Minibinder substitutions against a DUF2442 domain-containing protein

The target was a DUF2442 domain-containing protein from Pseudomonadota.

Target sequence: MFYIKTIEPNAANYSIKITFSDNVTIIADFKELLEKGVMIALKNPATFNQVQIGHKGRSILWPEQDIDFCADSLRLKFYSSQAA

Starting binder sequence: MTDREAIDAFEEFIRTSNASAAETRRALAEARAEVTHPKVQARFDHNIELVAIAAEAGLFSPRHQKRHHLRFIRRLRRELQ

Backbone model:
């Protein structure tokens, strides 16, 4: 089981660099997602940069916007494209 | 039916069912239709849209679905206190 150790948001390109407990690093790209519905609120750079590591490193979240994503889903989606 | 009763029924569904993602989204829409307080309605609308967007992006696993909705319910209950 992996947990998130660190996150580094980059609002200039709407990505988040995520480092996991095994020291694997991914770049989660939110550009496409942030064009959709409730996710649009995260396009504000100050808001995007407020992303936090969730309980026990099992998620990321924007608590003010009540938006969260599972660590495993992020790793699966973005590690496979990066590792190939 | 009160907003509290609609929320209670949705929580019971989430805790006791092995529903598909589609069945869960239907139950969410049904609960949304029952609630009348504008802040509660807005929370349901936000959650309905978030779940749809995240699922389409492949970022919403079945295990995450139950935990997500239980967190959502806790937030709703805090707003009704």
């Amino acid at each position: 089981m992996f947990y998130i150790k660190t996150i580094e948001p980059n609002a200039a390109n709407y990505s988040i660099k995520i480092t996991f407990s095994d020291n694997v690093t991914i770049i989660a790209d939110f550009k496409e997602l942030l064009e959709k519905g409730v996710m649009i609120a995260l396009k504000n750079p100050a808001t995007f940069n407020q992303v936090q590591i969730g309980h026990k490193g099992r998620s990321i979240l924007w608590p003010e916007q009540d938006i969260d994503f599972c660590a495993d889903s992020l790793r699966l989606k973005f590690y496979s494209s990066q590792a190939a | 039916m009160t907003d509290r009763e609609a929320i209670d029924a949705f929580e019971e569904f989430i805790r006791t069912s092995n529903a598909s993602a589609a069945e869960t989204r239907r139950a969410l829409a049904e609960a949304r239709a029952e609630v009348t307080h504008p802040k509660v309605q807005a929370r349901f609308d936000h959650n309905i849209e978030l779940v749809a967007i995240a699922a389409e992006a492949g970022l919403f696993s079945p295990r995450h679905q139950k935990r997500h909705h239980l967190r959502f319910i806790r937030r709703l209950r805090r707003e009704l206190q």

However plausible they seem, all structures and binding effects here were computed, not measured.

The first step made I53→E and F60→Q in the binder. I53, in helix 3, had rested against target L33, K36, G37 and M39, while loop residue F60 only grazed target S73. The resulting binder was predicted to grip about as firmly as the parent sequence, which was kept. E53 retained G37 and hydrogen-bonded to the target's V38 backbone, perhaps offsetting the lost packing. Q60 still only grazed S73.

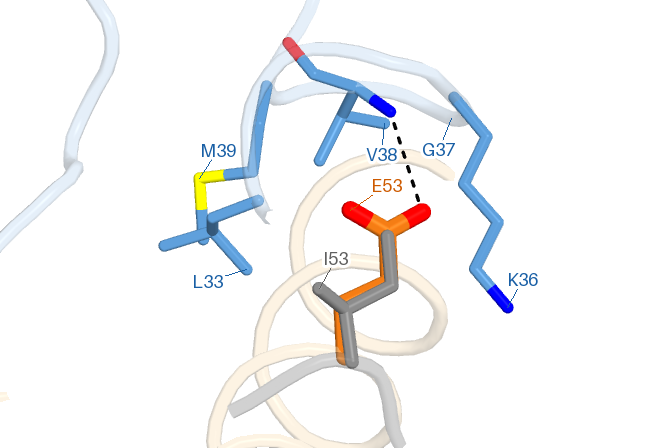
I53→E beside target L33 and K36 to M39, with the old side chain gray, the new one orange and target residues blue. Only one of the repeated predictions is pictured each time, with dashes for its possible hydrogen bonds; a bond that most other predictions lack is treated as absent in the text.

Next came E49→S and H68→F. E49, in helix 3, had lain against target G37 and V38 and hydrogen-bonded to the V38 backbone; H68, in helix 4, had hydrogen-bonded to target D68. Predicted binding deteriorated, and both were dropped. Serine scarcely reached the target, and phenylalanine touched D68 but could not hydrogen-bond to it. Either loss could have been responsible.

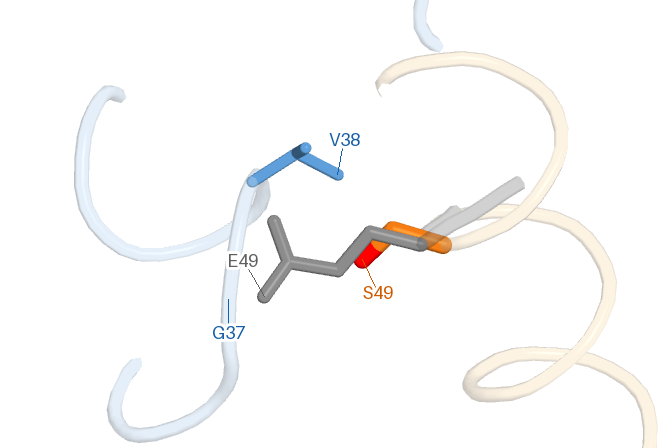
E49→S with target G37 and V38.

E49→Q was then paired with R75→S, which replaced a helix 4 arginine lying against target D66. With these present, the binder's modelled hold stayed about the same, and the parent sequence stood. Q49 preserved glutamate's contacts, suggesting that reach and hydrogen bonding mattered more there than charge. S75 hardly met D66, at no evident cost.

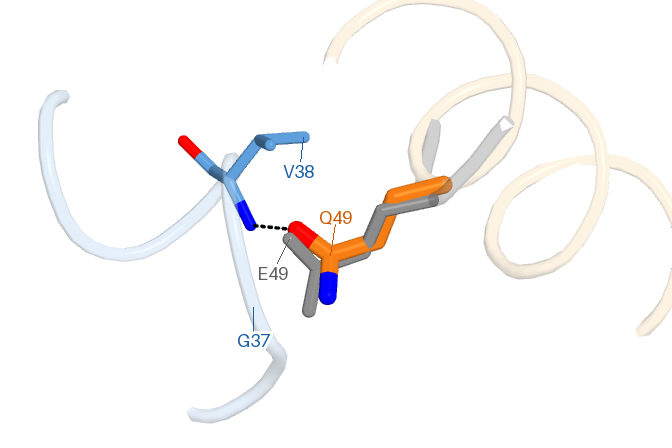
E49→Q with target G37 and V38.

I53→N and L59→G changed the isoleucine beside target M39 and a loop leucine nestled against target F69, S73, L74 and K77. Predicted binding went down sharply, and the pair was discarded. No reliable bound arrangement emerged. Since position 53 had tolerated a polar residue, removing the leucine side chain was the likelier cause, although glycine was not tested alone.

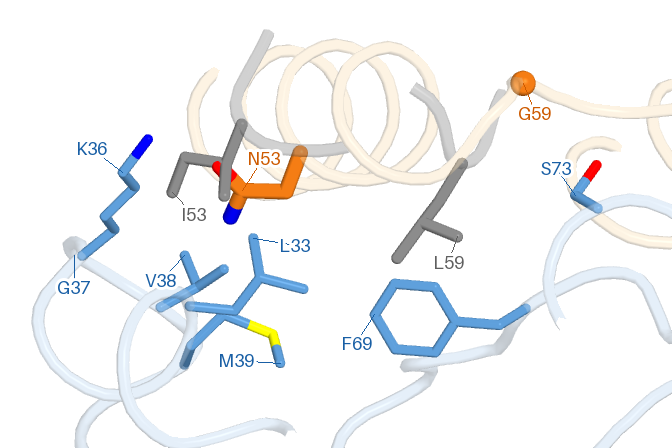
I53→N and L59→G with target L33, K36 to M39, F69 and S73.

L59→I and F60→M altered that same leucine and its neighbor at the edge of target S73. The model indicated impaired binding, so neither was kept. I59 retained target F69, S73 and K77 but missed L74, and M60 made no lasting contact. Isoleucine branches nearer the backbone and may have fitted the patch less well.

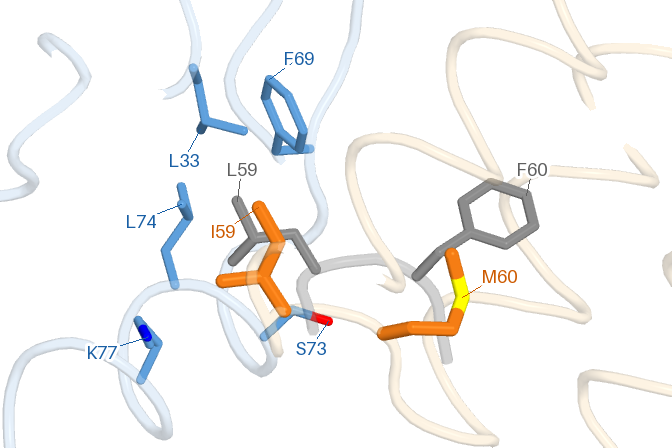
L59→I and F60→M with target L33, F69, S73, L74 and K77.

S61→T enlarged a loop serine that had only brushed target S73. This yielded a binder expected to grip just about as firmly, and it was not adopted. T61 merely skimmed target C70 and S73, so the extra methyl group apparently found little to do.

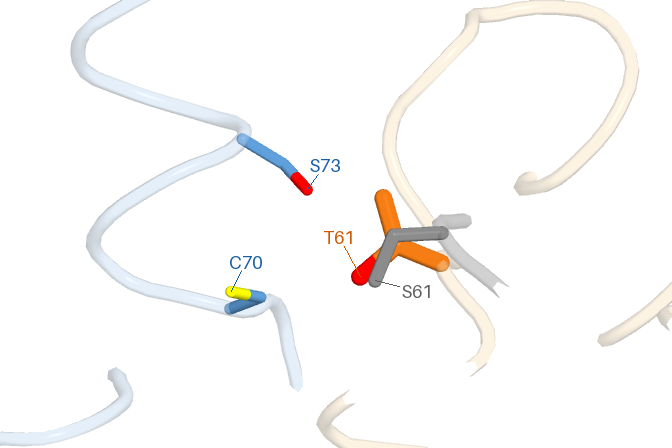
S61→T with target C70 and S73.

F60→L and S61→G shrank both loop residues that grazed target S73. Computed binding improved, and this became the parent sequence. L60 remained marginal, but the G61 backbone hydrogen-bonded to S73. Glycine permits backbone angles unfavorable to other residues and may have let the loop settle closer, though the two substitutions were not separated. Binder R63 also now sat near the like-charged target R58.

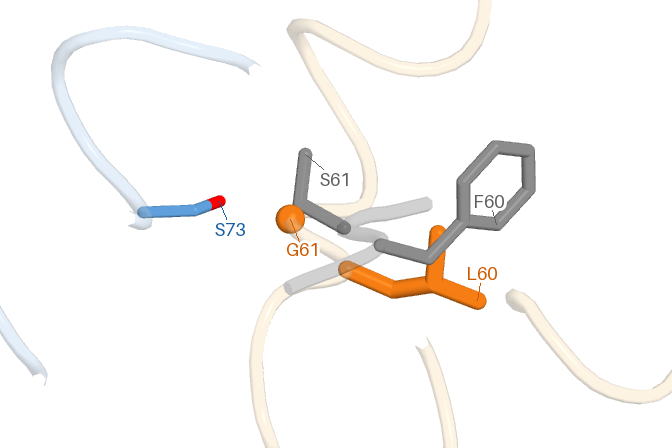
S61→G and F60→L with target S73.

L50→I and I53→Y both fell in helix 3, where L50 had touched target V38 and I67, and I53 now touched target K36 and M39. With them, the predicted hold loosened, and they were dropped. I50 traded V38 for target D66, Y53 added target G37, and binder L59 lost a backbone hydrogen bond to target S73. The altered shapes may have shifted how the binder sat.

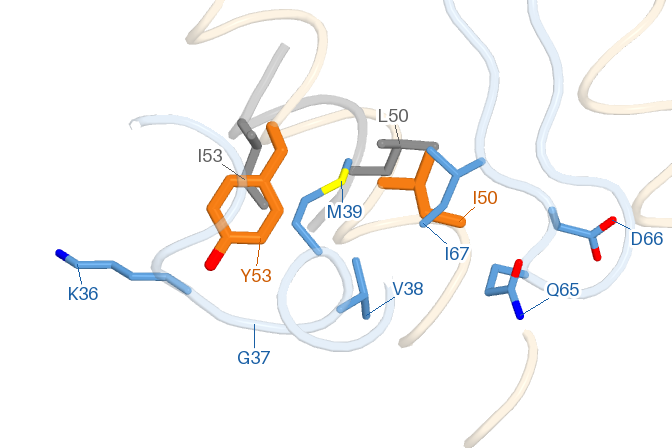
I53→Y and L50→I with target K36 to M39 and Q65 to I67.

A57→L and H64→Y followed. A57, in helix 3, had touched target L33 and hydrogen-bonded through its backbone to target K77; H64, in helix 4, had leaned on target C70. Modelled binding went down, leaving the parent sequence in place. L57 additionally reached target E32 and K36, and Y64 reached target F69, so these added contacts did not explain the decline.

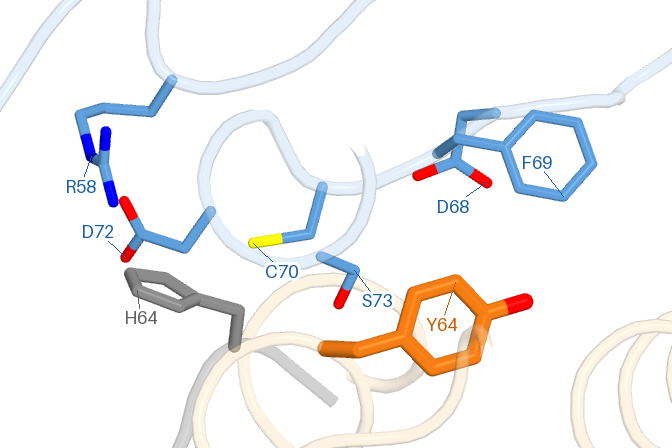
H64→Y with target R58, D68, F69, C70, D72 and S73.

I53→Y, at the site against target K36 and M39, was next combined with R75→L, whose arginine now formed a salt bridge with target D66. The prediction was greatly impaired binding, and both were rejected. Y53 lost M39, L75 scarcely reached D66, and binder E49 lost its hydrogen bond to the target's V38 backbone. Tyrosine may have been too bulky here, though the lost salt bridge could have contributed.

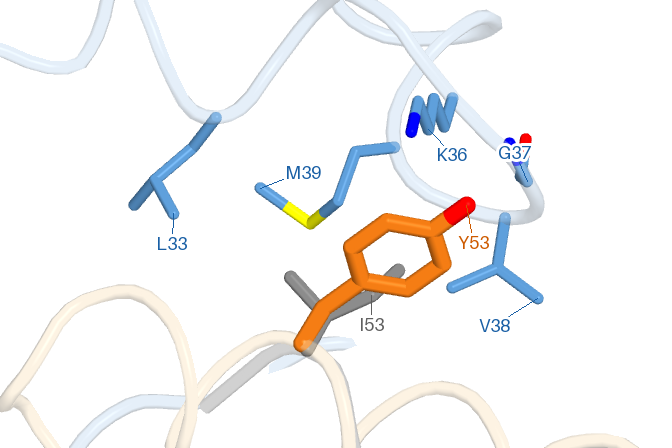
I53→Y with target L33 and K36 to M39.

A54→S and L59→E replaced a helix 3 alanine just short of target F69 and the leucine against target F69, S73, L74 and K77. The resulting binder was predicted to grip far less firmly and was discarded. S54 made only glancing contact, while E59 kept the backbone hydrogen bond to S73 but none of the packing. A charged side chain probably suited this largely hydrophobic patch poorly.

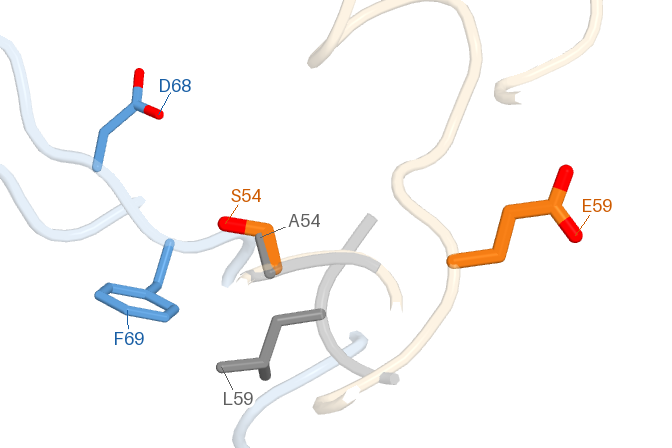
L59→E and A54→S with target D68 and F69, the old binder overlaid on the new pose.

L50→Y alone changed the leucine against target V38 and I67. Predicted binding improved greatly, and this became the parent sequence. Y50 packed against target M39, I67 and D68 and hydrogen-bonded to both the backbone and side chain of D68. Its ring and hydroxyl seemed to serve hydrophobic and polar neighbors at once, as neither leucine nor isoleucine could. Binder A54 also met target F69, and the backbones of binder L59 and L60 hydrogen-bonded to target C70 and S73, respectively.

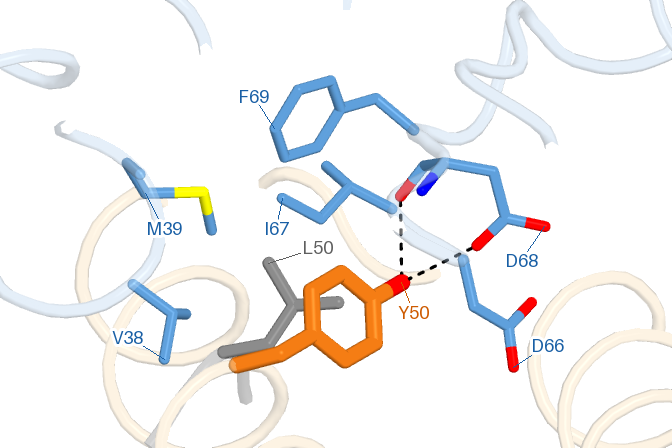
L50→Y with target V38, M39 and D66 to F69.

R67→S and R75→K replaced helix 4 arginines, the first resting on target H55, the second bonded to target D66 and the target's P63 backbone. With both present, the computed hold was little changed, and the parent sequence stayed. K75, also long and positive, reproduced arginine's contacts. S67 left H55, suggesting that contact was dispensable.

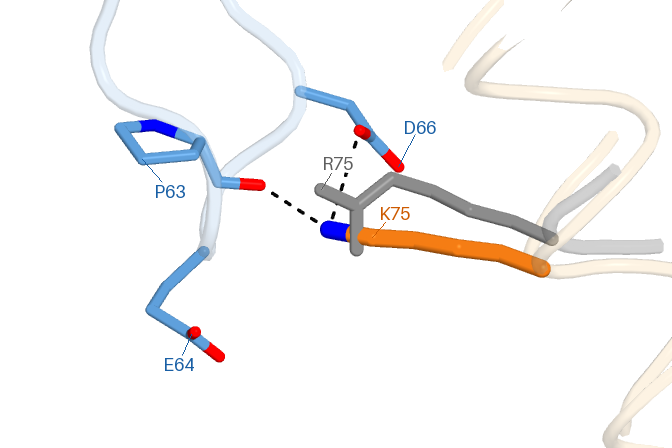
R75→K with target P63, E64 and D66.

S17→T, in a loop, and R63→E, in helix 4, changed residues with no persistent target contact. Predicted binding went up, and both entered the parent sequence. T17 stayed out of the interface, whereas E63 formed a salt bridge with target R58. The charge reversal was the likelier source of the gain, though it was not isolated.

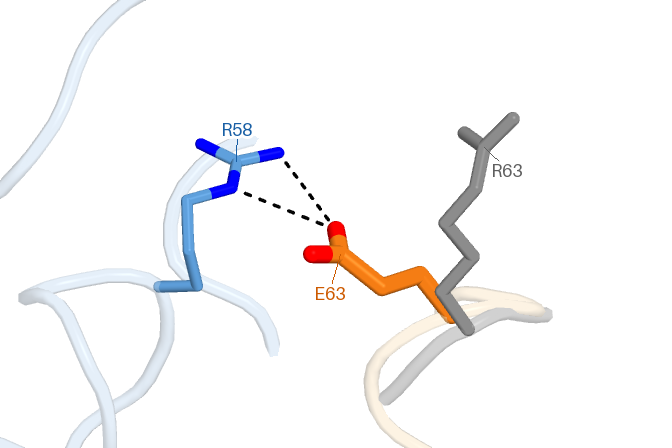
R63→E with target R58.

L60→P and R75→H altered the leucine whose backbone bonded to target S73 and the arginine engaging target P63 and D66. The model gave severely impaired binding, and neither was retained. P60 kept the S73 bond; H75 hydrogen-bonded to D66 but lost the salt bridge and P63. Binder Y50, I53 and A54 also lost some packing. Serine had earlier been tolerated at 75, so a loop strained by proline was a plausible, unproven cause.

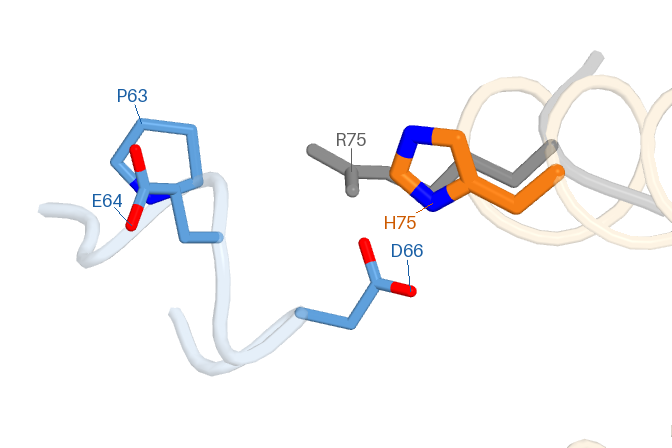
R75→H with target P63, E64 and D66.

E12→T in helix 1 and A21→P in helix 2 changed residues outside the interface. This yielded a binder expected to grip about as firmly, and the parent sequence was kept. Neither new residue engaged the target, consistent with the unchanged result.

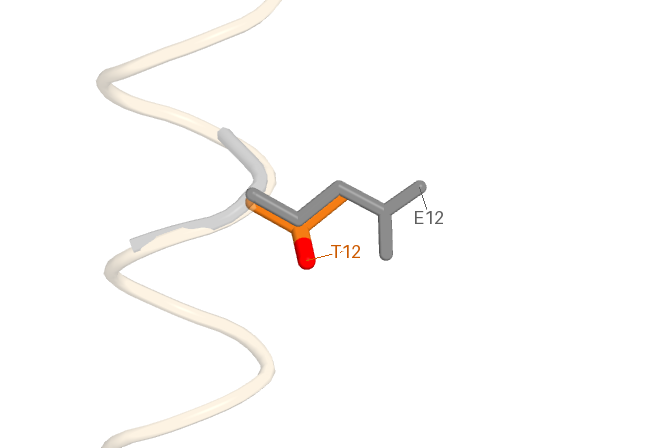
E12→T, with no target residue near enough to draw.

The best design carried S17→T, L50→Y, F60→L, S61→G and R63→E. It was predicted to bind far better than the start, with a confidently modelled interface.

Final binder sequence: MTDREAIDAFEEFIRTTNASAAETRRALAEARAEVTHPKVQARFDHNIEYVAIAAEAGLLGPEHQKRHHLRFIRRLRRELQ

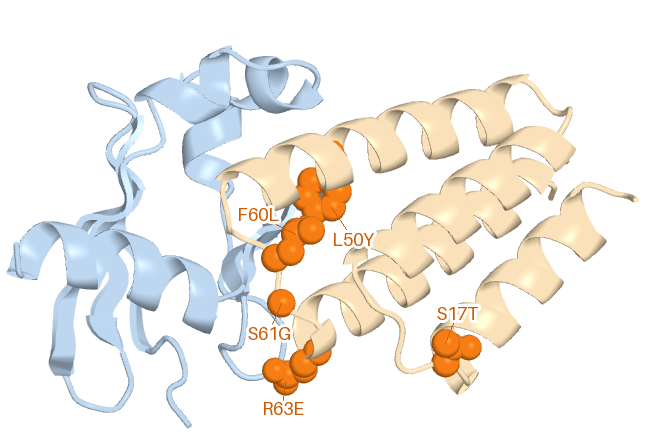
The final complex, with the target pale blue, the binder pale orange and side chains differing from the start as orange spheres.

The predictions favored an interface carried by binder helices 3 and 4 and their connecting loop. The clearest preference was tyrosine at 50, packing against target M39 and I67 while hydrogen-bonding to target D68. They also favored leucine at 59 against target F69, L74 and K77, glutamate or glutamine at 49 reaching the target's V38 backbone, and L60 with G61 beside target S73. In helix 4, they favored glutamate at 63 opposite target R58, and the best design kept H64, H68, R71 and R75 facing target D66 and D68, with lysine also acceptable at 75.

The predictions argued against replacing L59, placing tyrosine at 53 or proline at 60, enlarging A57 and H64 together, and giving up the hydrogen bonds at 49 and 68 together. These cautions all came from paired substitutions, so individual blame remained uncertain.